Biochemist: The target is a cobalt transporter from Lachnospiraceae, possibly only one domain of it, and the binder is a nanobody.
Target sequence: MHLVHDENGNLIVHGDHNHEDHHDHTHHHEPKDENLAVLTYMLQHNEHHATELVQMAEKLEKEGFSDTAAEIREGVENFHKANAHLKKALEALNK
Starting nanobody: QVQLVESGGGLVQAEGSLRLSCLVSGDIFSDHFLGWYRQAPGKQREFVARISDSGSAAYADSVRGRFTISKDNSKKTLYLQMGSLQPEDTAVYYCRLITGQLYWGQGTQVTVSS

A model of the two together, with the target as the first chain:
Amino acid sequence: MHLVHDENGNLIVHGDHNHEDHHDHTHHHEPKDENLAVLTYMLQHNEHHATELVQMAEKLEKEGFSDTAAEIREGVENFHKANAHLKKALEALNK
Amino acid sequence: QVQLVESGGGLVQAEGSLRLSCLVSGDIFSDHFLGWYRQAPGKQREFVARISDSGSAAYADSVRGRFTISKDNSKKTLYLQMGSLQPEDTAVYYCRLITGQLYWGQGTQVTVSS
Repeated sequence: MHLVHDENGNLIVHGDHNHEDHHDHTHHHEPKDENLAVLTYMLQHNEHHATELVQMAEKLEKEGFSDTAAEIREGVENFHKANAHLKKALEALNK
Repeated sequence: QVQLVESGGGLVQAEGSLRLSCLVSGDIFSDHFLGWYRQAPGKQREFVARISDSGSAAYADSVRGRFTISKDNSKKTLYLQMGSLQPEDTAVYYCRLITGQLYWGQGTQVTVSS
């Protein structure tokens, strides 16, 4: 299995050794590297979402929705906790 | 936009030492792994060493104790200190960046003579 993305910075993971229709000049398969890349992509995505939620909370607070903003900020803290676990998983997978 | 440029390869006598460098261009601040791989003529590219963002290192058994991977985040440079080199270490050495994507450098030749 290999994960491929578009060119806009979305995940590109490639380890296919056998292409019947065209040559695969990278030809080697590094499953651990692919798993590291996929998990890193997921972590980066989660960090981006947390940033967007902070911006939304700031906007809502300025508009007078302070209770709503507070709940979103609690959600951001939960993202940070989840992302810390993903970082630990990445370190463990590197071994 | 990301480029990996290896340097430091060359011809060295057996039991000698070399230090490889890989300069990573681009703005990459966190959550990445960097590694060294090598490919001898007629062989598949093989893992040599990998370092995490926090500095934790892993090594192939064939180089453990002889090679040391390290990095300098401020210089965006990955290093491989190679000691006790043997003719079987002769290969093209490639730098690899593992972030949300996978990148290779162009390689640098290391040749170990008897």
Structures and binding effects alike are computed, not measured, and any of them could be wrong. Residues are numbered sequentially along each chain. What happens with Phe33Leu in CDR1 plus Arg96Asn and Gln101Ala in CDR3?

Structural biologist: Together they are predicted to be deleterious, so the starting design remains the working design. There, binder Phe33 packs against target Leu36, Leu90 and Asn94, Arg96 forms a salt bridge with target Asp33, and Gln101 has only glancing contact. The variant's placement is too uncertain to read new contacts. Asparagine carries no charge, so losing the salt bridge may contribute, but the three substitutions aren't separated.

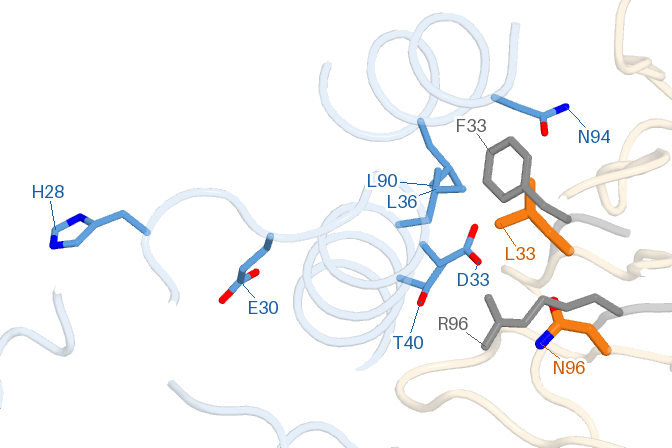
Phe33Leu and Arg96Asn, with the old side chains in gray, the new ones in orange, and target residues including Asp33, Leu36, Leu90 and Asn94 in blue. Throughout, dashed lines are the polar contacts of just the one model drawn; the discussion ignores those that don't recur across predictions.

Biochemist: Take two CDR3 substitutions, Arg96Gly and Leu102Gln.

Structural biologist: This design ranks lower by prediction, and the working design is unchanged. Arg96 again gives up its salt bridge with target Asp33, while Leu102 had been packing on target Asp33 and Ala37. No reliable pose shows what replaces those contacts. Glycine has no side chain to carry a charge, which probably hurts, though glutamine's share is unknown.

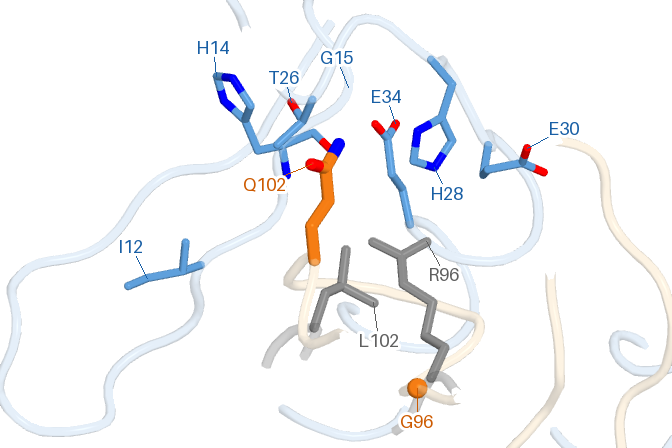
Leu102Gln and Arg96Gly, laid onto the earlier pose near target His28, Glu30 and Glu34.

Biochemist: Now gentler changes: Ser52Thr and Asp53Glu in CDR2, with Ile98Met in CDR3.

Structural biologist: Predicted affinity falls, and nothing is carried forward. In the working design, Ser52 hydrogen-bonds to target Glu91, Asp53 makes little contact with that same residue, and Ile98 packs against target Asp33, Leu36 and Ala37. Each replacement resembles the original and the new pose is unclear, so the contacts don't explain the drop.

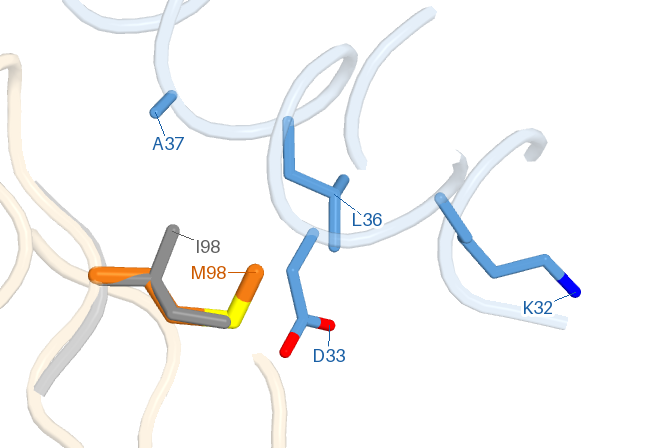
Ile98Met, laid onto the earlier pose beside target Lys32, Asp33, Leu36 and Ala37.

Biochemist: What about Arg50His in CDR2, with Gly100Leu and Leu102Ala in CDR3?

Structural biologist: The trio is expected to reduce affinity, leaving the working design in place. Arg50 is busy: it forms a salt bridge with target Asp33, packs on target Leu36, and hydrogen-bonds to both the side chain and backbone of target Asn94, despite lying near target Lys32. Gly100 only grazes the target. With no trustworthy new pose, one plausible factor is that alanine offers less nonpolar surface than Leu102 did.

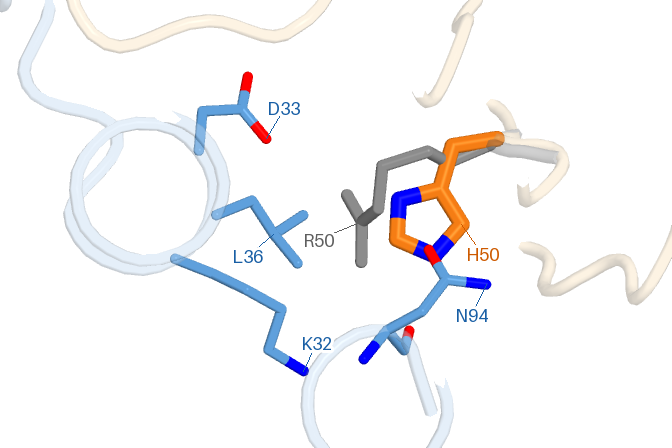
Arg50His, laid onto the earlier pose near target Lys32, Asp33, Leu36 and Asn94.

Biochemist: And Phe33Tyr, Ser52Tyr and Ile98His, across all three CDRs?

Structural biologist: That design ranks lower in the predictions; we keep the previous one. At stake are Phe33's packing on target Leu36, Leu90 and Asn94, Ser52's hydrogen bond to target Glu91, and Ile98's nonpolar contacts. The model can't place the new side chains confidently. Histidine is more polar than isoleucine, which may suit the surface around target Leu36 and Ala37 less well.

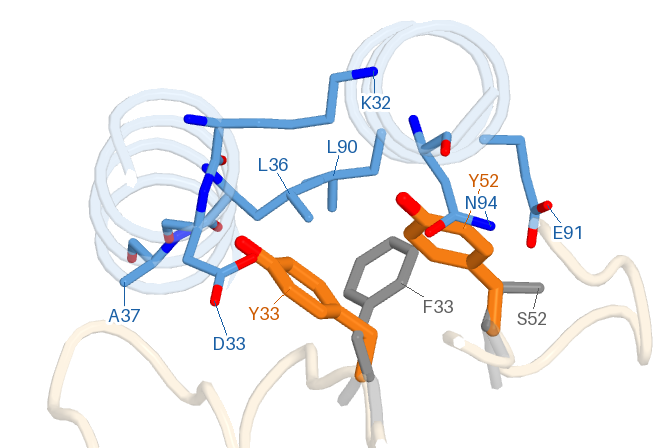
Phe33Tyr and Ser52Tyr, laid onto the earlier pose near target Leu36, Leu90, Glu91 and Asn94.

Biochemist: Stay in CDR3: Ile98Asp, Gly100Ile and Leu102Asp.

Structural biologist: These are predicted to be deleterious as a set, and the working design stands. Ile98 and Leu102 both pack around target Asp33 and Ala37, whereas Gly100 touches its neighbors lightly. New contacts can't be assigned, but two added aspartates near target Asp33 would likely bring repulsion between negative charges.

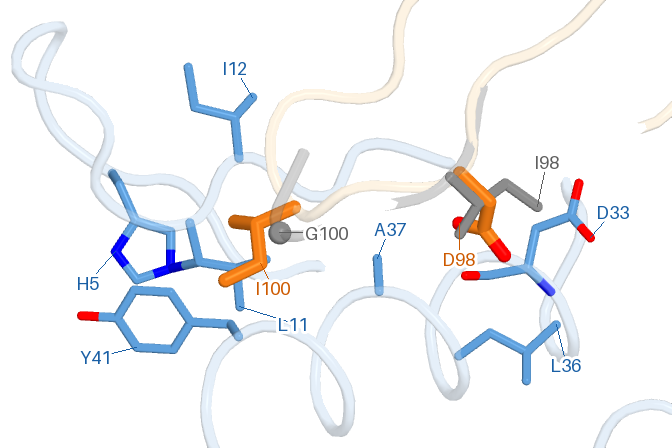
Ile98Asp and Gly100Ile, laid onto the earlier pose near target Leu11, Asp33, Leu36, Ala37 and Tyr41.

Biochemist: Next, Phe33Tyr in CDR1, Ser54Ile in CDR2 and Arg96Glu in CDR3.

Structural biologist: Predicted affinity falls here as well, with no change to the working design. Ser54 had a hydrogen bond to target Glu91, which isoleucine's side chain cannot make, and Arg96 had its salt bridge with target Asp33. The pose is unresolved. Glutamate reverses the charge at position 96, so repulsion from Asp33 is a reasonable suspect.

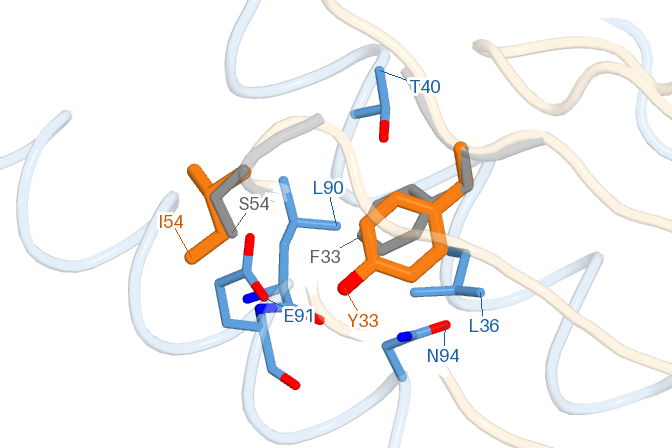
Phe33Tyr and Ser54Ile, laid onto the earlier pose near target Leu36, Leu90, Glu91 and Asn94.

Biochemist: Consider Asp31Tyr in CDR1, with Arg96Lys and Leu102Phe in CDR3.

Structural biologist: This combination is predicted to be beneficial and becomes the working design. Asp31 packed on target Leu43 but sat near the like charge of target Glu47. Tyr31 packs on target Leu43, Gln44, Glu47 and Lys87, and its backbone hydrogen-bonds to Gln44. Lys96 keeps the salt bridge with target Asp33, and Phe102 adds target Glu34 to Leu102's contacts. Framework Tyr37 also now packs on Asp33. The broader reach of tyrosine may help, though no single substitution can take the credit.

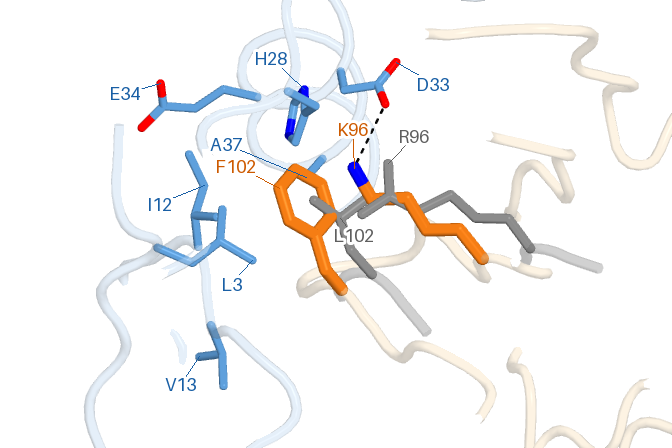
Leu102Phe and Arg96Lys, near target Asp33, Glu34 and Ala37.

Biochemist: On that background, try Phe29Pro in CDR1 and Ser56Asn in CDR2.

Structural biologist: The pair ranks higher by prediction and is carried forward. Yet Pro29 only brushes target Gln44, where Phe29 had packed. Asn56 retains what Ser56 had: a hydrogen bond to target Glu91 and a backbone hydrogen bond to target Asn94. The visible contacts therefore don't account for the gain.

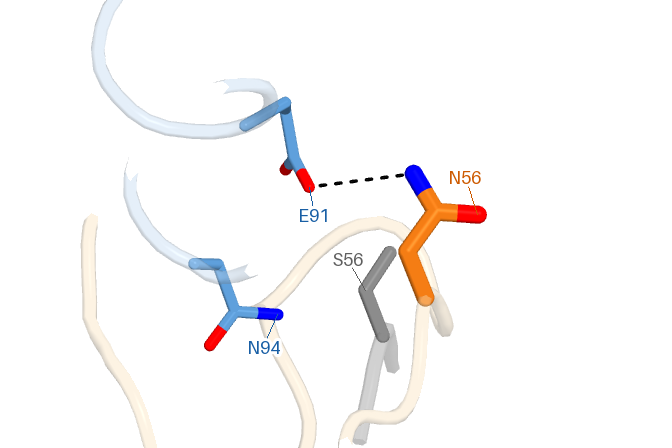
Ser56Asn, beside target Glu91 and Asn94.

Biochemist: How do Phe33Val, Arg50Gln and Thr99Asn, one in each CDR, fare?

Structural biologist: Predicted affinity falls sharply, so the working design is retained. The nanobody is modelled in a different place: Val33 packs on target His80, Gln50 on target Val54, and Asn99 lies loosely near target His80 and Ala84. Phe33's and Arg50's former contacts are gone, along with Thr99's light ones. Glutamine lacks arginine's charge, which may weaken the hold on the original site, but the three changes remain entangled.

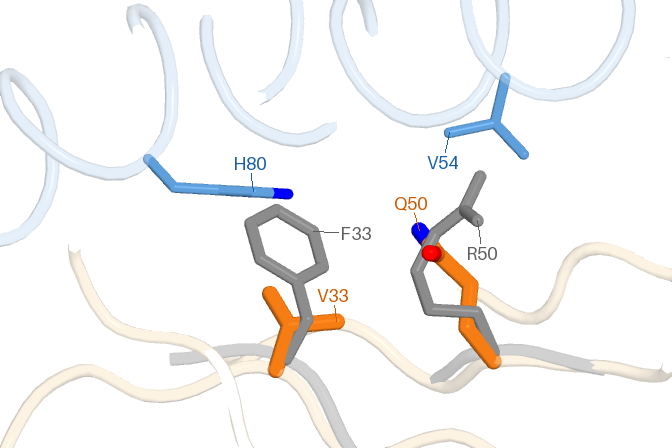
Arg50Gln and Phe33Val, with the old binder laid onto the new pose near target Val54 and His80.

Biochemist: Then Thr99Ser and Gly100Phe, adjacent in CDR3.

Structural biologist: They are expected to reduce affinity, and neither is kept. Thr99 made loose contact with target Leu36, Ala37, Thr40 and Gln44; Ser99 reaches only Ala37 and Thr40. Phe100 gains packing on target Tyr41, and binder Gln44 gains packing and a hydrogen bond with target His28. But the whole pose shifts, perhaps because phenylalanine is so much larger than glycine.

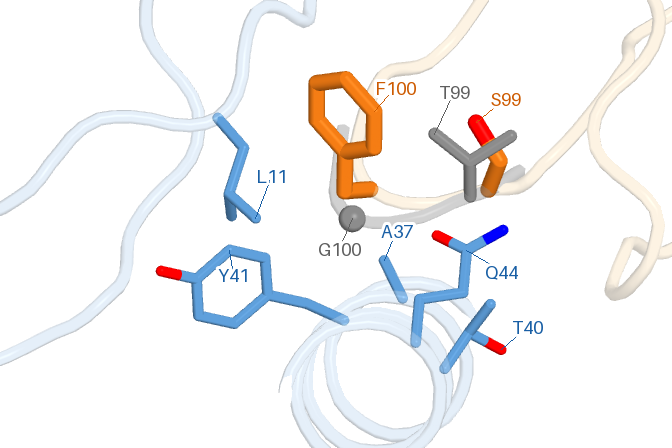
Gly100Phe and Thr99Ser, near target Leu11, Ala37, Thr40, Tyr41 and Gln44.

Biochemist: What of Arg50Ile and Asp53Lys, both in CDR2?

Structural biologist: This design ranks far lower in the predictions, and the working design holds. Arg50 still has its salt bridge with target Asp33 and hydrogen bonds to target Asn94. Asp53 now forms a salt bridge with target Lys87, though it is near target Glu91. The replacement pose is unreliable, but isoleucine can supply neither the charge nor the side-chain hydrogen bonds of Arg50, a likely part of the loss.

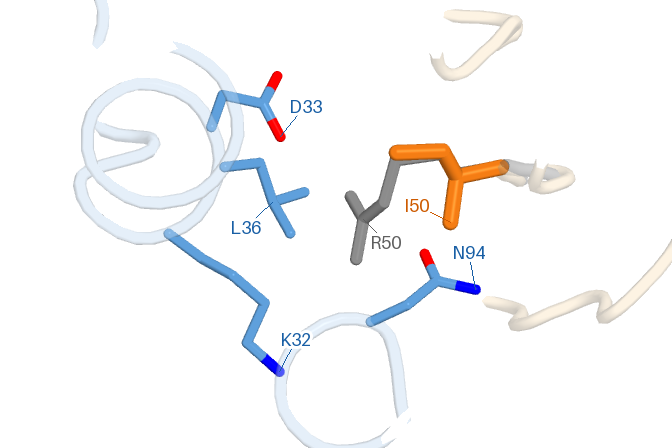
Arg50Ile, laid onto the earlier pose near target Lys32, Asp33, Leu36 and Asn94.

Biochemist: Let's revisit Phe33Tyr, this time with Gln101Met in CDR3.

Structural biologist: The pair is predicted to be strongly deleterious, so it is set aside. Tyr33 preserves the packing on target Leu36, Leu90 and Asn94 and even adds a hydrogen bond to the backbone of Leu90. Met101 packs on target Ile12, where Gln101 had merely grazed Leu11. The pose shifts, however, and Phe102 loses target Ala37. That seems too little to explain so large a drop.

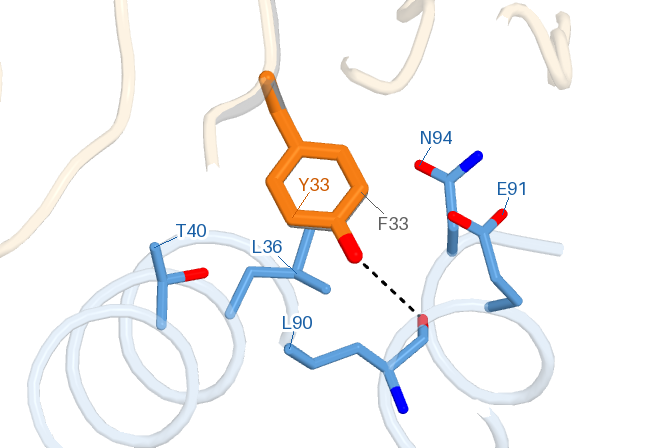
Phe33Tyr, with the old binder laid onto the new pose near target Leu36, Leu90, Glu91 and Asn94.

Biochemist: Tyr31Gly in CDR1 with Ile98Leu in CDR3?

Structural biologist: Predicted affinity drops by a wide margin, and the working design is untouched. Tyr31 had packed on target Leu43, Gln44, Glu47 and Lys87, with a hydrogen bond to Glu47. Ile98 retained its packing on target Asp33, Leu36 and Ala37. The new arrangement is uncertain. Glycine removes tyrosine's entire side chain, probably a real cost, while the effect of leucine alone can't be judged.

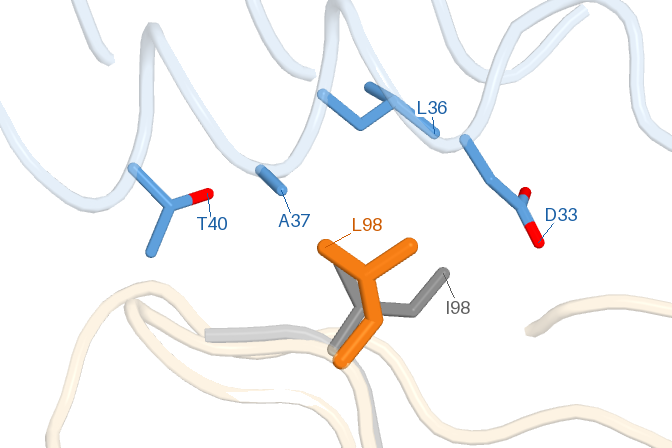
Ile98Leu, near target Asp33, Leu36, Ala37 and Thr40.

Biochemist: Now Ser30Arg and Phe33Ile in CDR1, with Ala58Gly in CDR2.

Structural biologist: The three together are expected to enhance affinity, and this is the new working design. Ser30 had no steady target contact; Arg30 packs on target Glu47 and forms a salt bridge with it. Ile33 keeps Phe33's packing partners, while Gly58 loosens Ala58's hold on target Asn94. As the pose shifts, Tyr31 gains packing on target Thr40 but loses it on Glu47, and Ser54 adds a hydrogen bond to target Lys87. Arg50 gives up its Asp33 salt bridge and Leu36 packing but now packs on Asn94. The new opposite-charge pairing at position 30 is a plausible contributor.

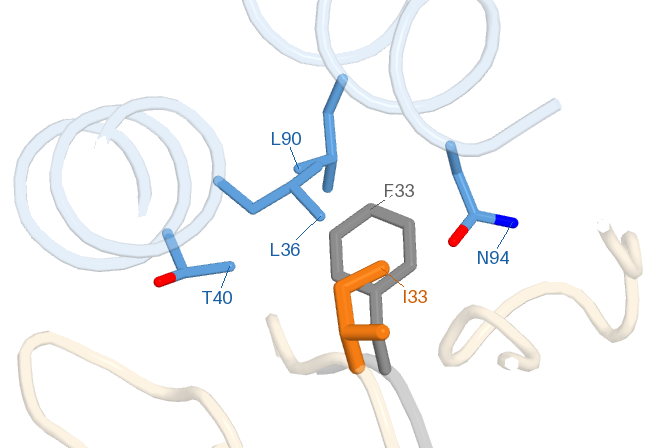
Phe33Ile, near target Leu36, Thr40, Leu90 and Asn94.

Biochemist: Try Tyr31Phe and Ile33Ala in CDR1, plus Lys96Ile in CDR3.

Structural biologist: That design is predicted to rank far lower, and none of it is adopted. Tyr31 hydrogen-bonds to target Glu47, Ile33 packs on target Leu36, Leu90 and Asn94, and Lys96 holds the salt bridge with target Asp33. No dependable pose emerges. The substitutions remove a hydroxyl, nonpolar bulk and a positive charge respectively, so the loss likely reflects some mix of these.

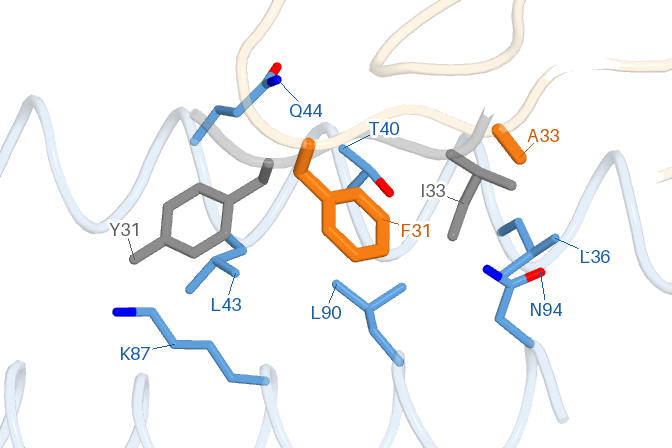
Tyr31Phe and Ile33Ala, near target Leu36, Leu43, Gln44, Lys87, Leu90 and Asn94.

Biochemist: And His32Tyr in CDR1, Gly58Asn in CDR2 and Lys96Asn in CDR3?

Structural biologist: Predicted affinity falls heavily, and the working design stays. Tyr32 touches target Thr40 as lightly as His32 did. Asn58 actually gains a hydrogen bond to the backbone of target Asn94 and packing on target Lys95. Pro29 packs on target Gln44, and Arg30's backbone hydrogen-bonds to it. Against that, Asn96 loses the salt bridge with target Asp33, Tyr31 loses packing on Thr40, and Tyr37 loses packing on Asp33. The uncharged residue at 96 may outweigh the gains.

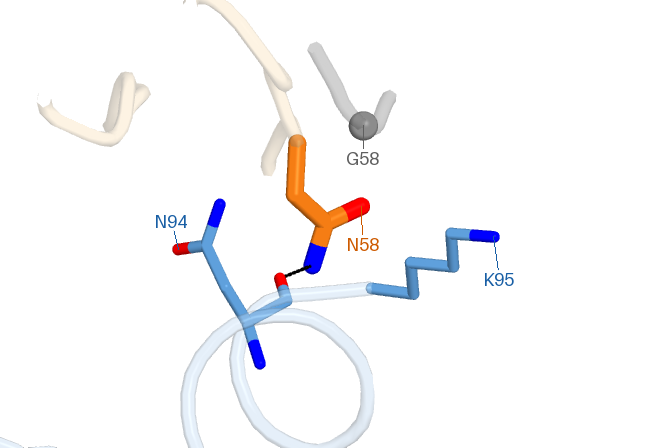
Gly58Asn, near target Asn94 and Lys95.

Biochemist: So which design comes out on top?

Structural biologist: The one with Arg30, Ile33 and Gly58, built on the two earlier gains. It is predicted to rank far above the start, with moderate confidence in its modelled interface.
Final nanobody: QVQLVESGGGLVQAEGSLRLSCLVSGDIPRYHILGWYRQAPGKQREFVARISDSGNAGYADSVRGRFTISKDNSKKTLYLQMGSLQPEDTAVYYCKLITGQFYWGQGTQVTVSS

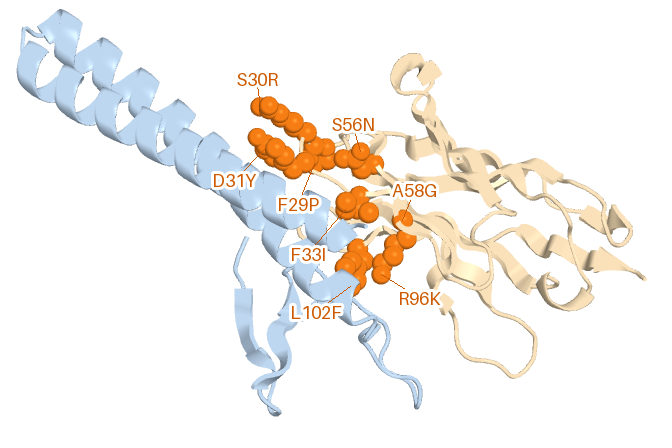
The whole final complex, with the target in pale blue, the binder in pale orange, and the side chains that differ from the start as orange spheres.

Biochemist: What does this target want from a binder?

Structural biologist: The predictions favor a positive charge at position 96, facing target Asp33: arginine and lysine serve, while every design with a neutral or acidic residue there ranks lower. Beside it, position 102 favors a large nonpolar side chain, with phenylalanine in the best design and polar, acidic or small replacements in weaker ones. Position 98 favors isoleucine; even leucine and methionine appear only in lower-ranked designs.

In CDR1, Tyr31 combines packing with a hydrogen bond to target Glu47, and Arg30 adds a complementary charge. Position 33 wants a nonpolar side chain against target Leu36 and Leu90, but shape seems to matter: phenylalanine and then isoleucine are carried along, whereas leucine, valine, alanine and tyrosine are not.

In CDR2, the predictions favor keeping Arg50 for target Asn94, Asp53 for target Lys87, and small polar residues at 52 and 54, with Asn56 near target Glu91. Avoid acids facing Asp33, lost charge at 50 or 96, and bulk at Gly100. Most substitutions were tested in groups, so these are leads to test one at a time, not settled rules.